Design review: a nanobody against a NUDIX domain-containing protein

The starting design is a 122-residue nanobody (VHH) that sits across a loop and a neighbouring patch of strands on its target, a NUDIX domain-containing protein from Planctomycetota. All structures, and all verdicts on whether a mutation helps or harms binding, are computed rather than measured.

Target sequence: MTFPDERLELPAAYRFCPQCGHPNPQPGQSPLKCQACGFAVFFGPVAAVGGLIENHRGEILVVRRARDPGKGKWGLPGGFVDPYESAEQALAREVREETGLEITDVRFLVTFPNRYVYAGVAAPVLDLFFQCRPMGDADIRLETRELERYAWCVPDAKLLANMAFDSNRRAIELWKHGPLSRDPESCRE

Starting design: DVQLVESGGGLVQAGGSLRLSCAASGFTFSDYVMYWGRQAPGKGREWVSGISLNGDIAAYASSVKGRFTISRDNAKNTLYLQMNNLKPEDTALYYCARLDIHPKLGILHDYWGQGTQVTVSS

Numbering is sequential along each chain and follows no antibody scheme. The target loop from Tyr14 to Pro23 lies against binder Val33 and Tyr35 in CDR1, framework Trp47, Ile51, Ile57 and Ala59 in CDR2, and Leu99, Ile101, Gly106 and Leu108 in CDR3. Binder His102, Leu105 and Ile107 cover a largely hydrophobic patch around target Tyr118, and binder Lys104 forms a salt bridge with target Asp82. Each variant is built on, and compared with, the best design so far, called the template.

1. When you put V33Q/K104E/L105M into the binder, predicted affinity falls sharply. No reliable complex emerges, so the new contacts are unknown. Binder Glu104 puts a negative charge where lysine paired with target Asp82, making repulsion plausible, though either other mutation could contribute.

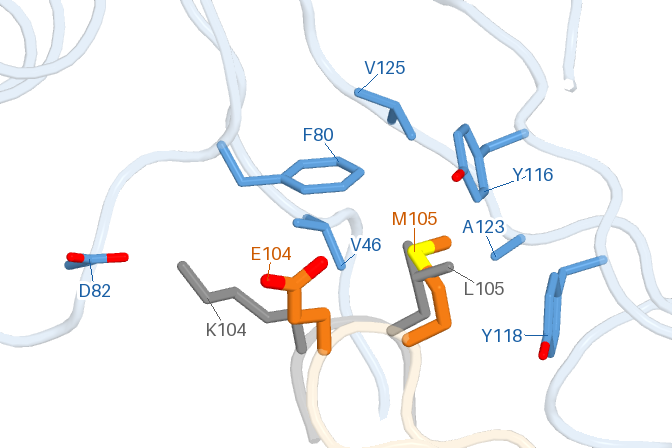
L105M and K104E near target Phe80, Asp82 and Tyr118, with old side chains gray, new ones orange and target residues blue. Only one of the repeated predictions is pictured each time, with dashes for its possible hydrogen bonds; only those that persist from model to model count as bonds in the text.

2. With Y35R/I101Y/G106W, the modelled association seems to deteriorate badly, and the binder has no clear placement. The original residues meet target Phe16, Pro18 and Tyr14, respectively. Added charge and bulk may be more than this loop accommodates.

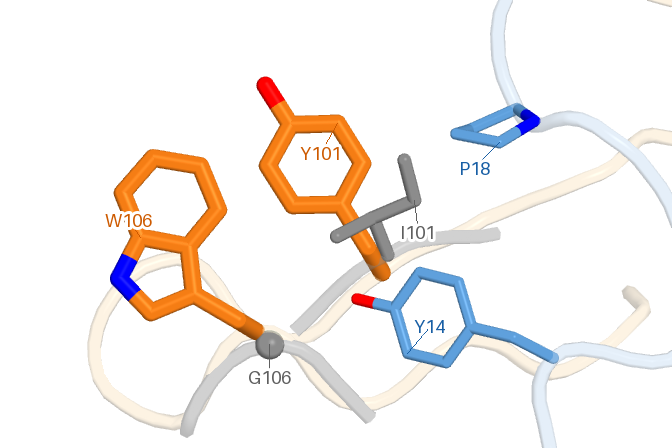
G106W and I101Y with target Tyr14 and Pro18.

3. Against the template, L108I is predicted to make a poorer binder. Binder Leu108 rests on target Tyr14 and Phe16. Isoleucine is similarly hydrophobic but branches nearer the backbone, suggesting that shape matters here, although the new arrangement is uncertain.

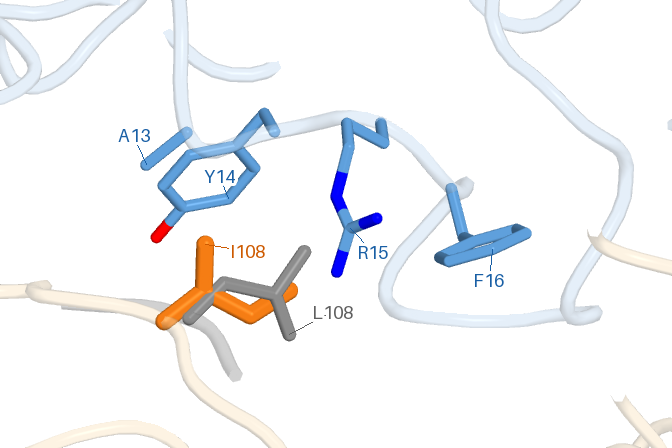
L108I with target Ala13 through Phe16.

4. The A59M variant is predicted to perform better than the template. Binder Ala59 touches only target Cys20, whereas methionine also reaches His22, Ala36 and Cys37. The longer side chain probably covers loop surface that alanine leaves open. A59M is carried forward.

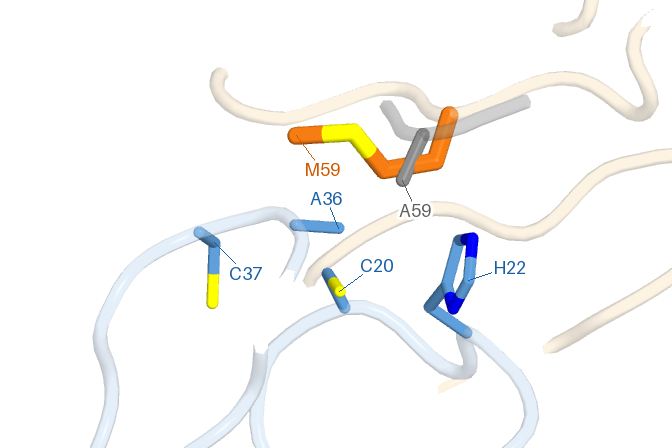
A59M with target Cys20, His22, Ala36 and Cys37.

5. The binder receives S52Q/L99F/G106K, and the computed outcome is a steep decline. All three residues grow, which may crowd the target loop where binder Leu99 meets target Phe16 and binder Gly106 hydrogen-bonds to target Tyr14. The model is too uncertain to confirm this.

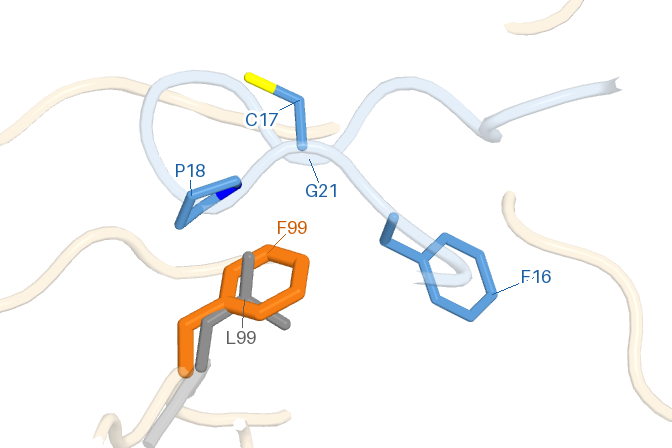
L99F with target Phe16, Cys17, Pro18 and Gly21.

6. When you put M59Q/I107V/H109L into the binder, predicted affinity rises. Binder Gln59 keeps target Cys20, His22 and Ala36 but loses Cys37, while binder Val107 keeps target Leu10, Tyr118 and Val121 but loses Ala123. Binder Leu109 settles against target Ala119, whereas histidine only grazed Tyr118. That new packing may outweigh the losses, but no mutation is isolated. All three are carried forward.

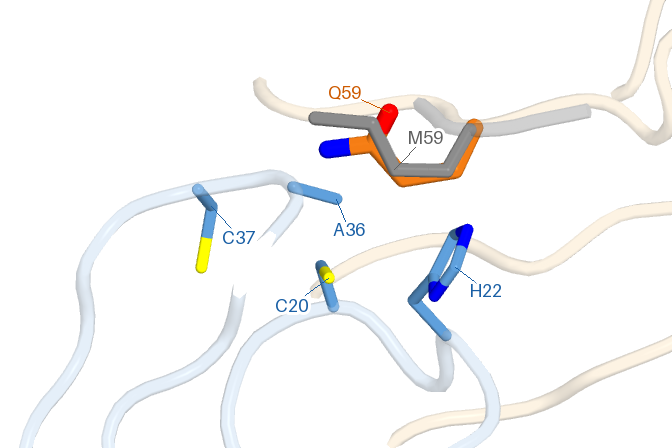
M59Q with target Cys20, His22, Ala36 and Cys37.

7. With V33Y/S52Y/L105N, the computed association seems to weaken greatly, leaving no dependable structure. Polar asparagine is probably a poor substitute for binder Leu105 among target Phe80, Tyr116 and Tyr118. The two new tyrosines may also crowd target Gln19 and Cys20.

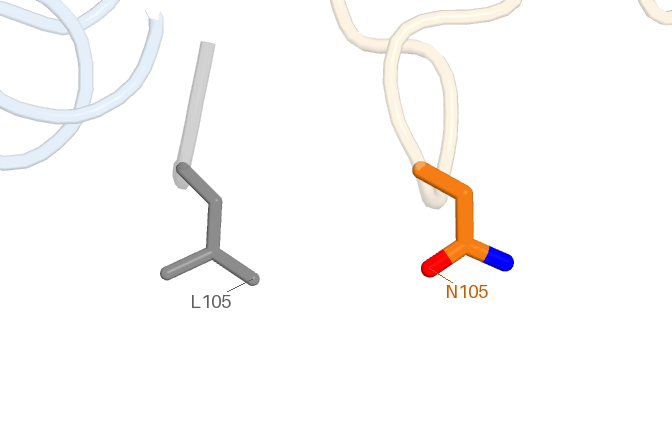
L105N, with the old binder laid onto the new pose and no target residue close enough to draw.

8. Against the template, Q59A/G106P/L108P is predicted to make a far poorer binder. Binder Ala59 retains only target His22. Binder Pro106 keeps the backbone hydrogen bond to target Tyr14, and Pro108 trades target Pro18 for Ala13. Despite some gains elsewhere, binder Leu99, Val107 and Leu109 lose target Phe16, Leu10 and Ala119, respectively, suggesting that the prolines reshape CDR3.

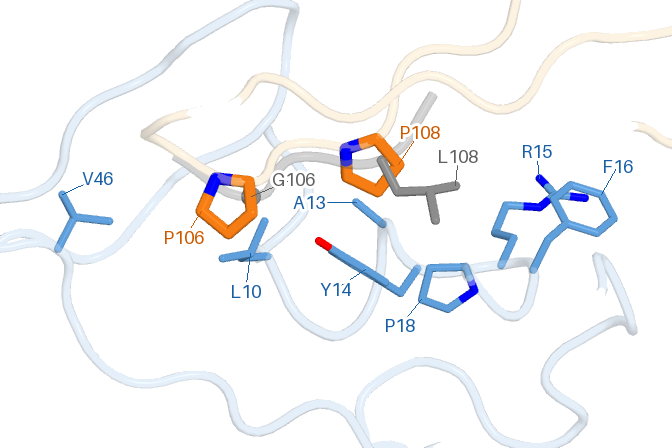
L108P and G106P with target Ala13, Tyr14, Phe16 and Pro18.

9. The Y35H/I57L/L99F variant is expected to perform much worse than the template. Binder Tyr35 and Leu99 both lean on target Phe16, and binder Ile57 on target Gln19 and Cys20. Changing them together may spoil the fit to the loop, but no trustworthy pose shows how.

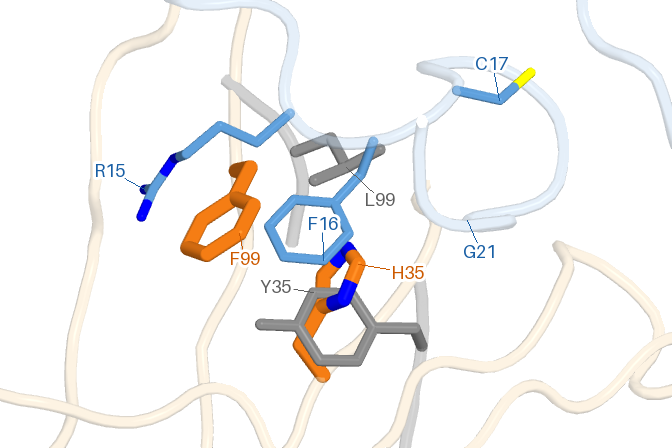
L99F and Y35H with target Arg15, Phe16, Cys17 and Gly21.

10. The binder receives I51V/L105F/L108F, and predicted binding declines heavily, with the docking unresolved. Binder Ile51 bonds to target Cys20 through its backbone, as valine also could. Suspicion therefore leans toward the rigid phenylalanines, which may not fit where the leucines meet the target's aromatic rings.

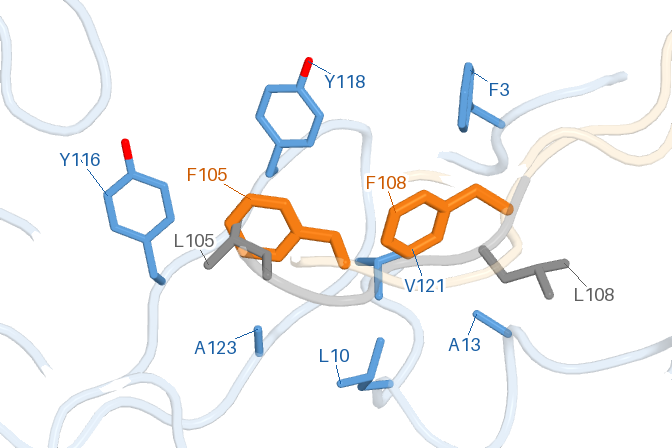
L105F and L108F with target Leu10, Tyr116, Tyr118 and Ala123.

11. When you put V33N into the binder, predicted affinity drops steeply. Binder Val33 lies against target Gln19 and Cys20, and this mutation alone leaves no credible complex. The site appears to prefer nonpolar packing, perhaps because a buried amide would lack hydrogen-bond partners.

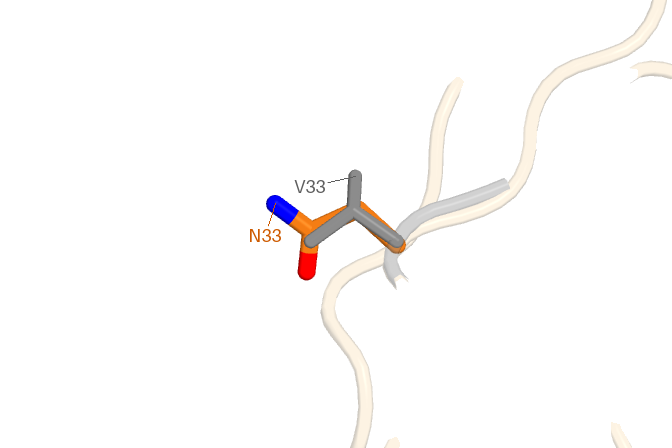
V33N, with the old binder laid onto the new pose and no target residue near enough to show.

12. With Q59W/L105M/L108E, the modelled association seems to deteriorate severely. The mutations alter contacts around target His22, Tyr118 and Tyr14 at once, adding bulk, flexibility and charge, respectively. Without a reliable structure, the loss cannot be assigned to any one.

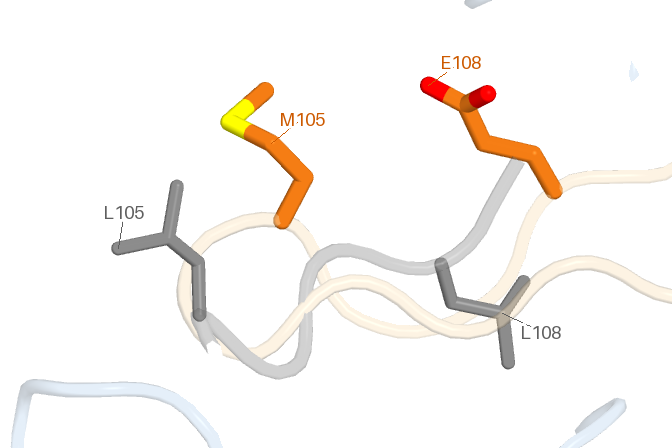
L105M and L108E, with the old binder laid onto the new pose and no target residue within drawing range.

13. Against the template, V33L/Y35V/D110E is predicted to leave binding about unchanged. Binder Leu33 spreads across target Pro18 through Gly21, while binder Val35 touches target Gly21 instead of Phe16. Binder Glu110 preserves aspartate's salt bridge to target Arg15 and adds packing on Phe16, but binder Ile51 loses its backbone bond to target Cys20. Gains and losses may cancel, and the template stays.

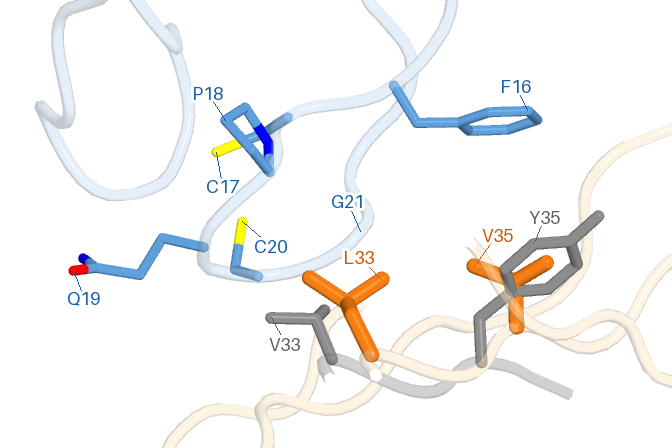
V33L and Y35V with target Phe16 through Gly21.

14. The H102Q/L108Y/D110L variant is predicted to perform far worse than the template. Its placement is doubtful, but leucine cannot keep the salt bridge from binder Asp110 to target Arg15. The other mutations may disturb packing on target Tyr118 and Tyr14.

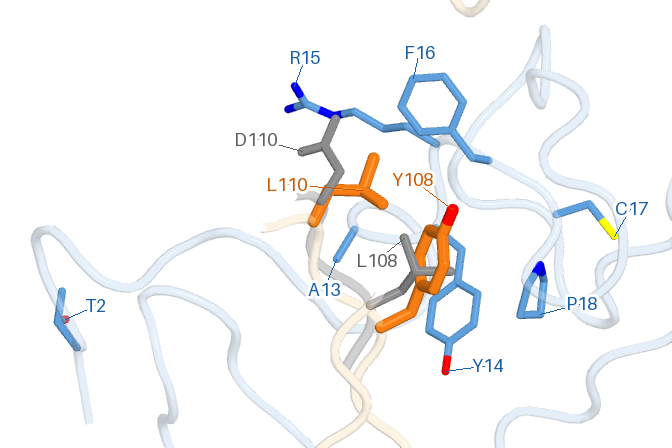
L108Y and D110L with target Tyr14, Arg15, Phe16 and Pro18.

15. The binder receives Y35I/L53H/L99G, and the computed outcome is a large decline, with no settled geometry. Binder Leu53 only brushes target Gln19, so a likelier cause is the shrinking of binder Tyr35 and Leu99, which both support target Phe16.

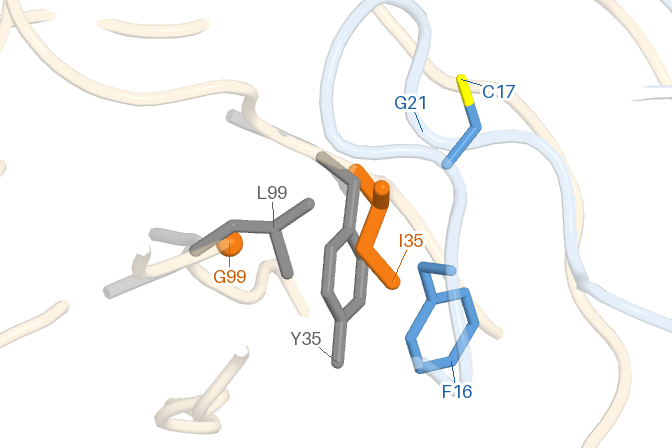
Y35I and L99G with target Phe16, Cys17 and Gly21.

16. When you put K104V/L108V/D110E into the binder, predicted affinity falls. Binder Val104 still touches target Phe80 but cannot pair with Asp82. Binder Val108 and Val107 lose target Pro18 and Leu10, respectively. Binder Glu110 holds target Arg15 and adds Phe16, apparently too little to compensate.

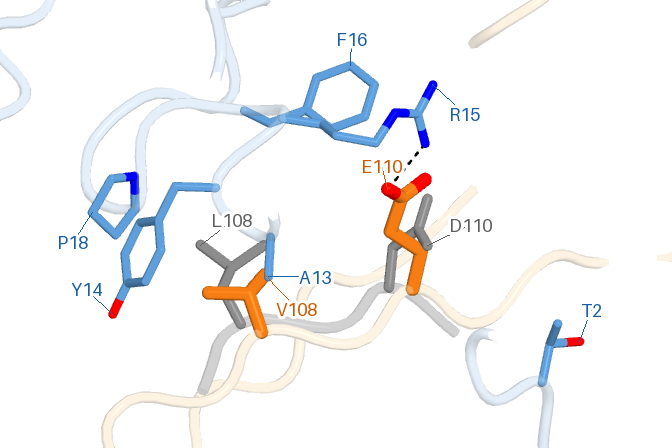
L108V and D110E with target Tyr14, Arg15, Phe16 and Pro18.

17. With Y35F/I51Q/L108E, the modelled association seems to improve. Binder Phe35 stays on target Phe16, and binder Gln51 keeps the backbone bond to target Cys20. Binder Glu108 gives up target Pro18, lies along Tyr14 and Phe16, and hydrogen-bonds to the backbone of target Arg15 and Phe16. Binder Ile101 also gains target Tyr14. A carboxylate suits a loop's exposed backbone amides and may explain the gain, but L108E is never tested alone and also appears in the much poorer variant 12. All three mutations are carried forward.

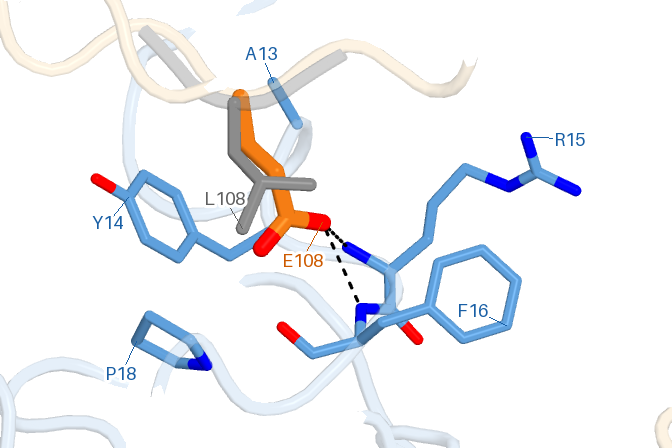
L108E with target Tyr14, Arg15, Phe16 and Pro18.

18. Against the template, V33P/G50Y/L105V is predicted to make a much poorer binder. No convincing complex results. Proline may distort CDR1, tyrosine may lack room where binder Gly50 skims target Cys20, and valine may fall short of the aromatic patch that binder Leu105 reaches.

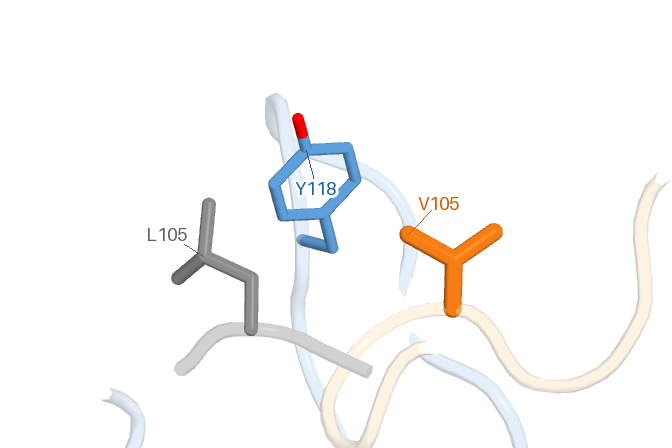
L105V with target Tyr118, the old binder laid onto the new pose.

The best design is variant 17, which carries Y35F/I51Q/A59Q/I107V/L108E/H109L. It is predicted to bind far better than the starting design, and its interface is modelled with confidence.

Final design: DVQLVESGGGLVQAGGSLRLSCAASGFTFSDYVMFWGRQAPGKGREWVSGQSLNGDIAQYASSVKGRFTISRDNAKNTLYLQMNNLKPEDTALYYCARLDIHPKLGVELDYWGQGTQVTVSS

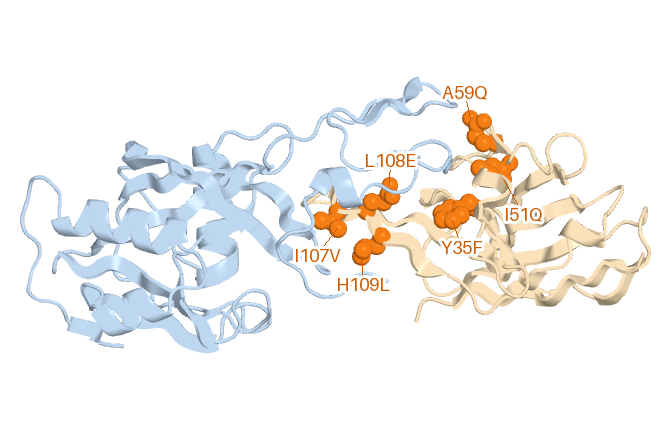
The final complex, with the target pale blue, the binder pale orange and side chains that differ from the start as orange spheres.

Along the target loop, the predictions favor hydrophobic packing combined with hydrogen bonds to the backbone. Binder Phe35, Trp47 and Leu99 surround target Phe16, while binder Trp47, Gln51 and Glu108 bond to the loop's main chain. Binder position 33 appears to need a nonpolar side chain such as valine. Position 59 does well with a long, flexible one, methionine or glutamine, that reaches target His22 and Ala36.

Around target Tyr118, the predictions favor aliphatic residues at binder positions 105, 107 and 109. They also favor keeping both salt bridges, binder Lys104 to target Asp82 and an acidic binder residue 110 to target Arg15.

The clearest mutations to avoid are V33N and L108I, each unfavorable on its own. Every variant that replaces binder Leu99, Leu105 or Gly106 is also predicted to bind far worse, so these are best retained, although none is tested in isolation.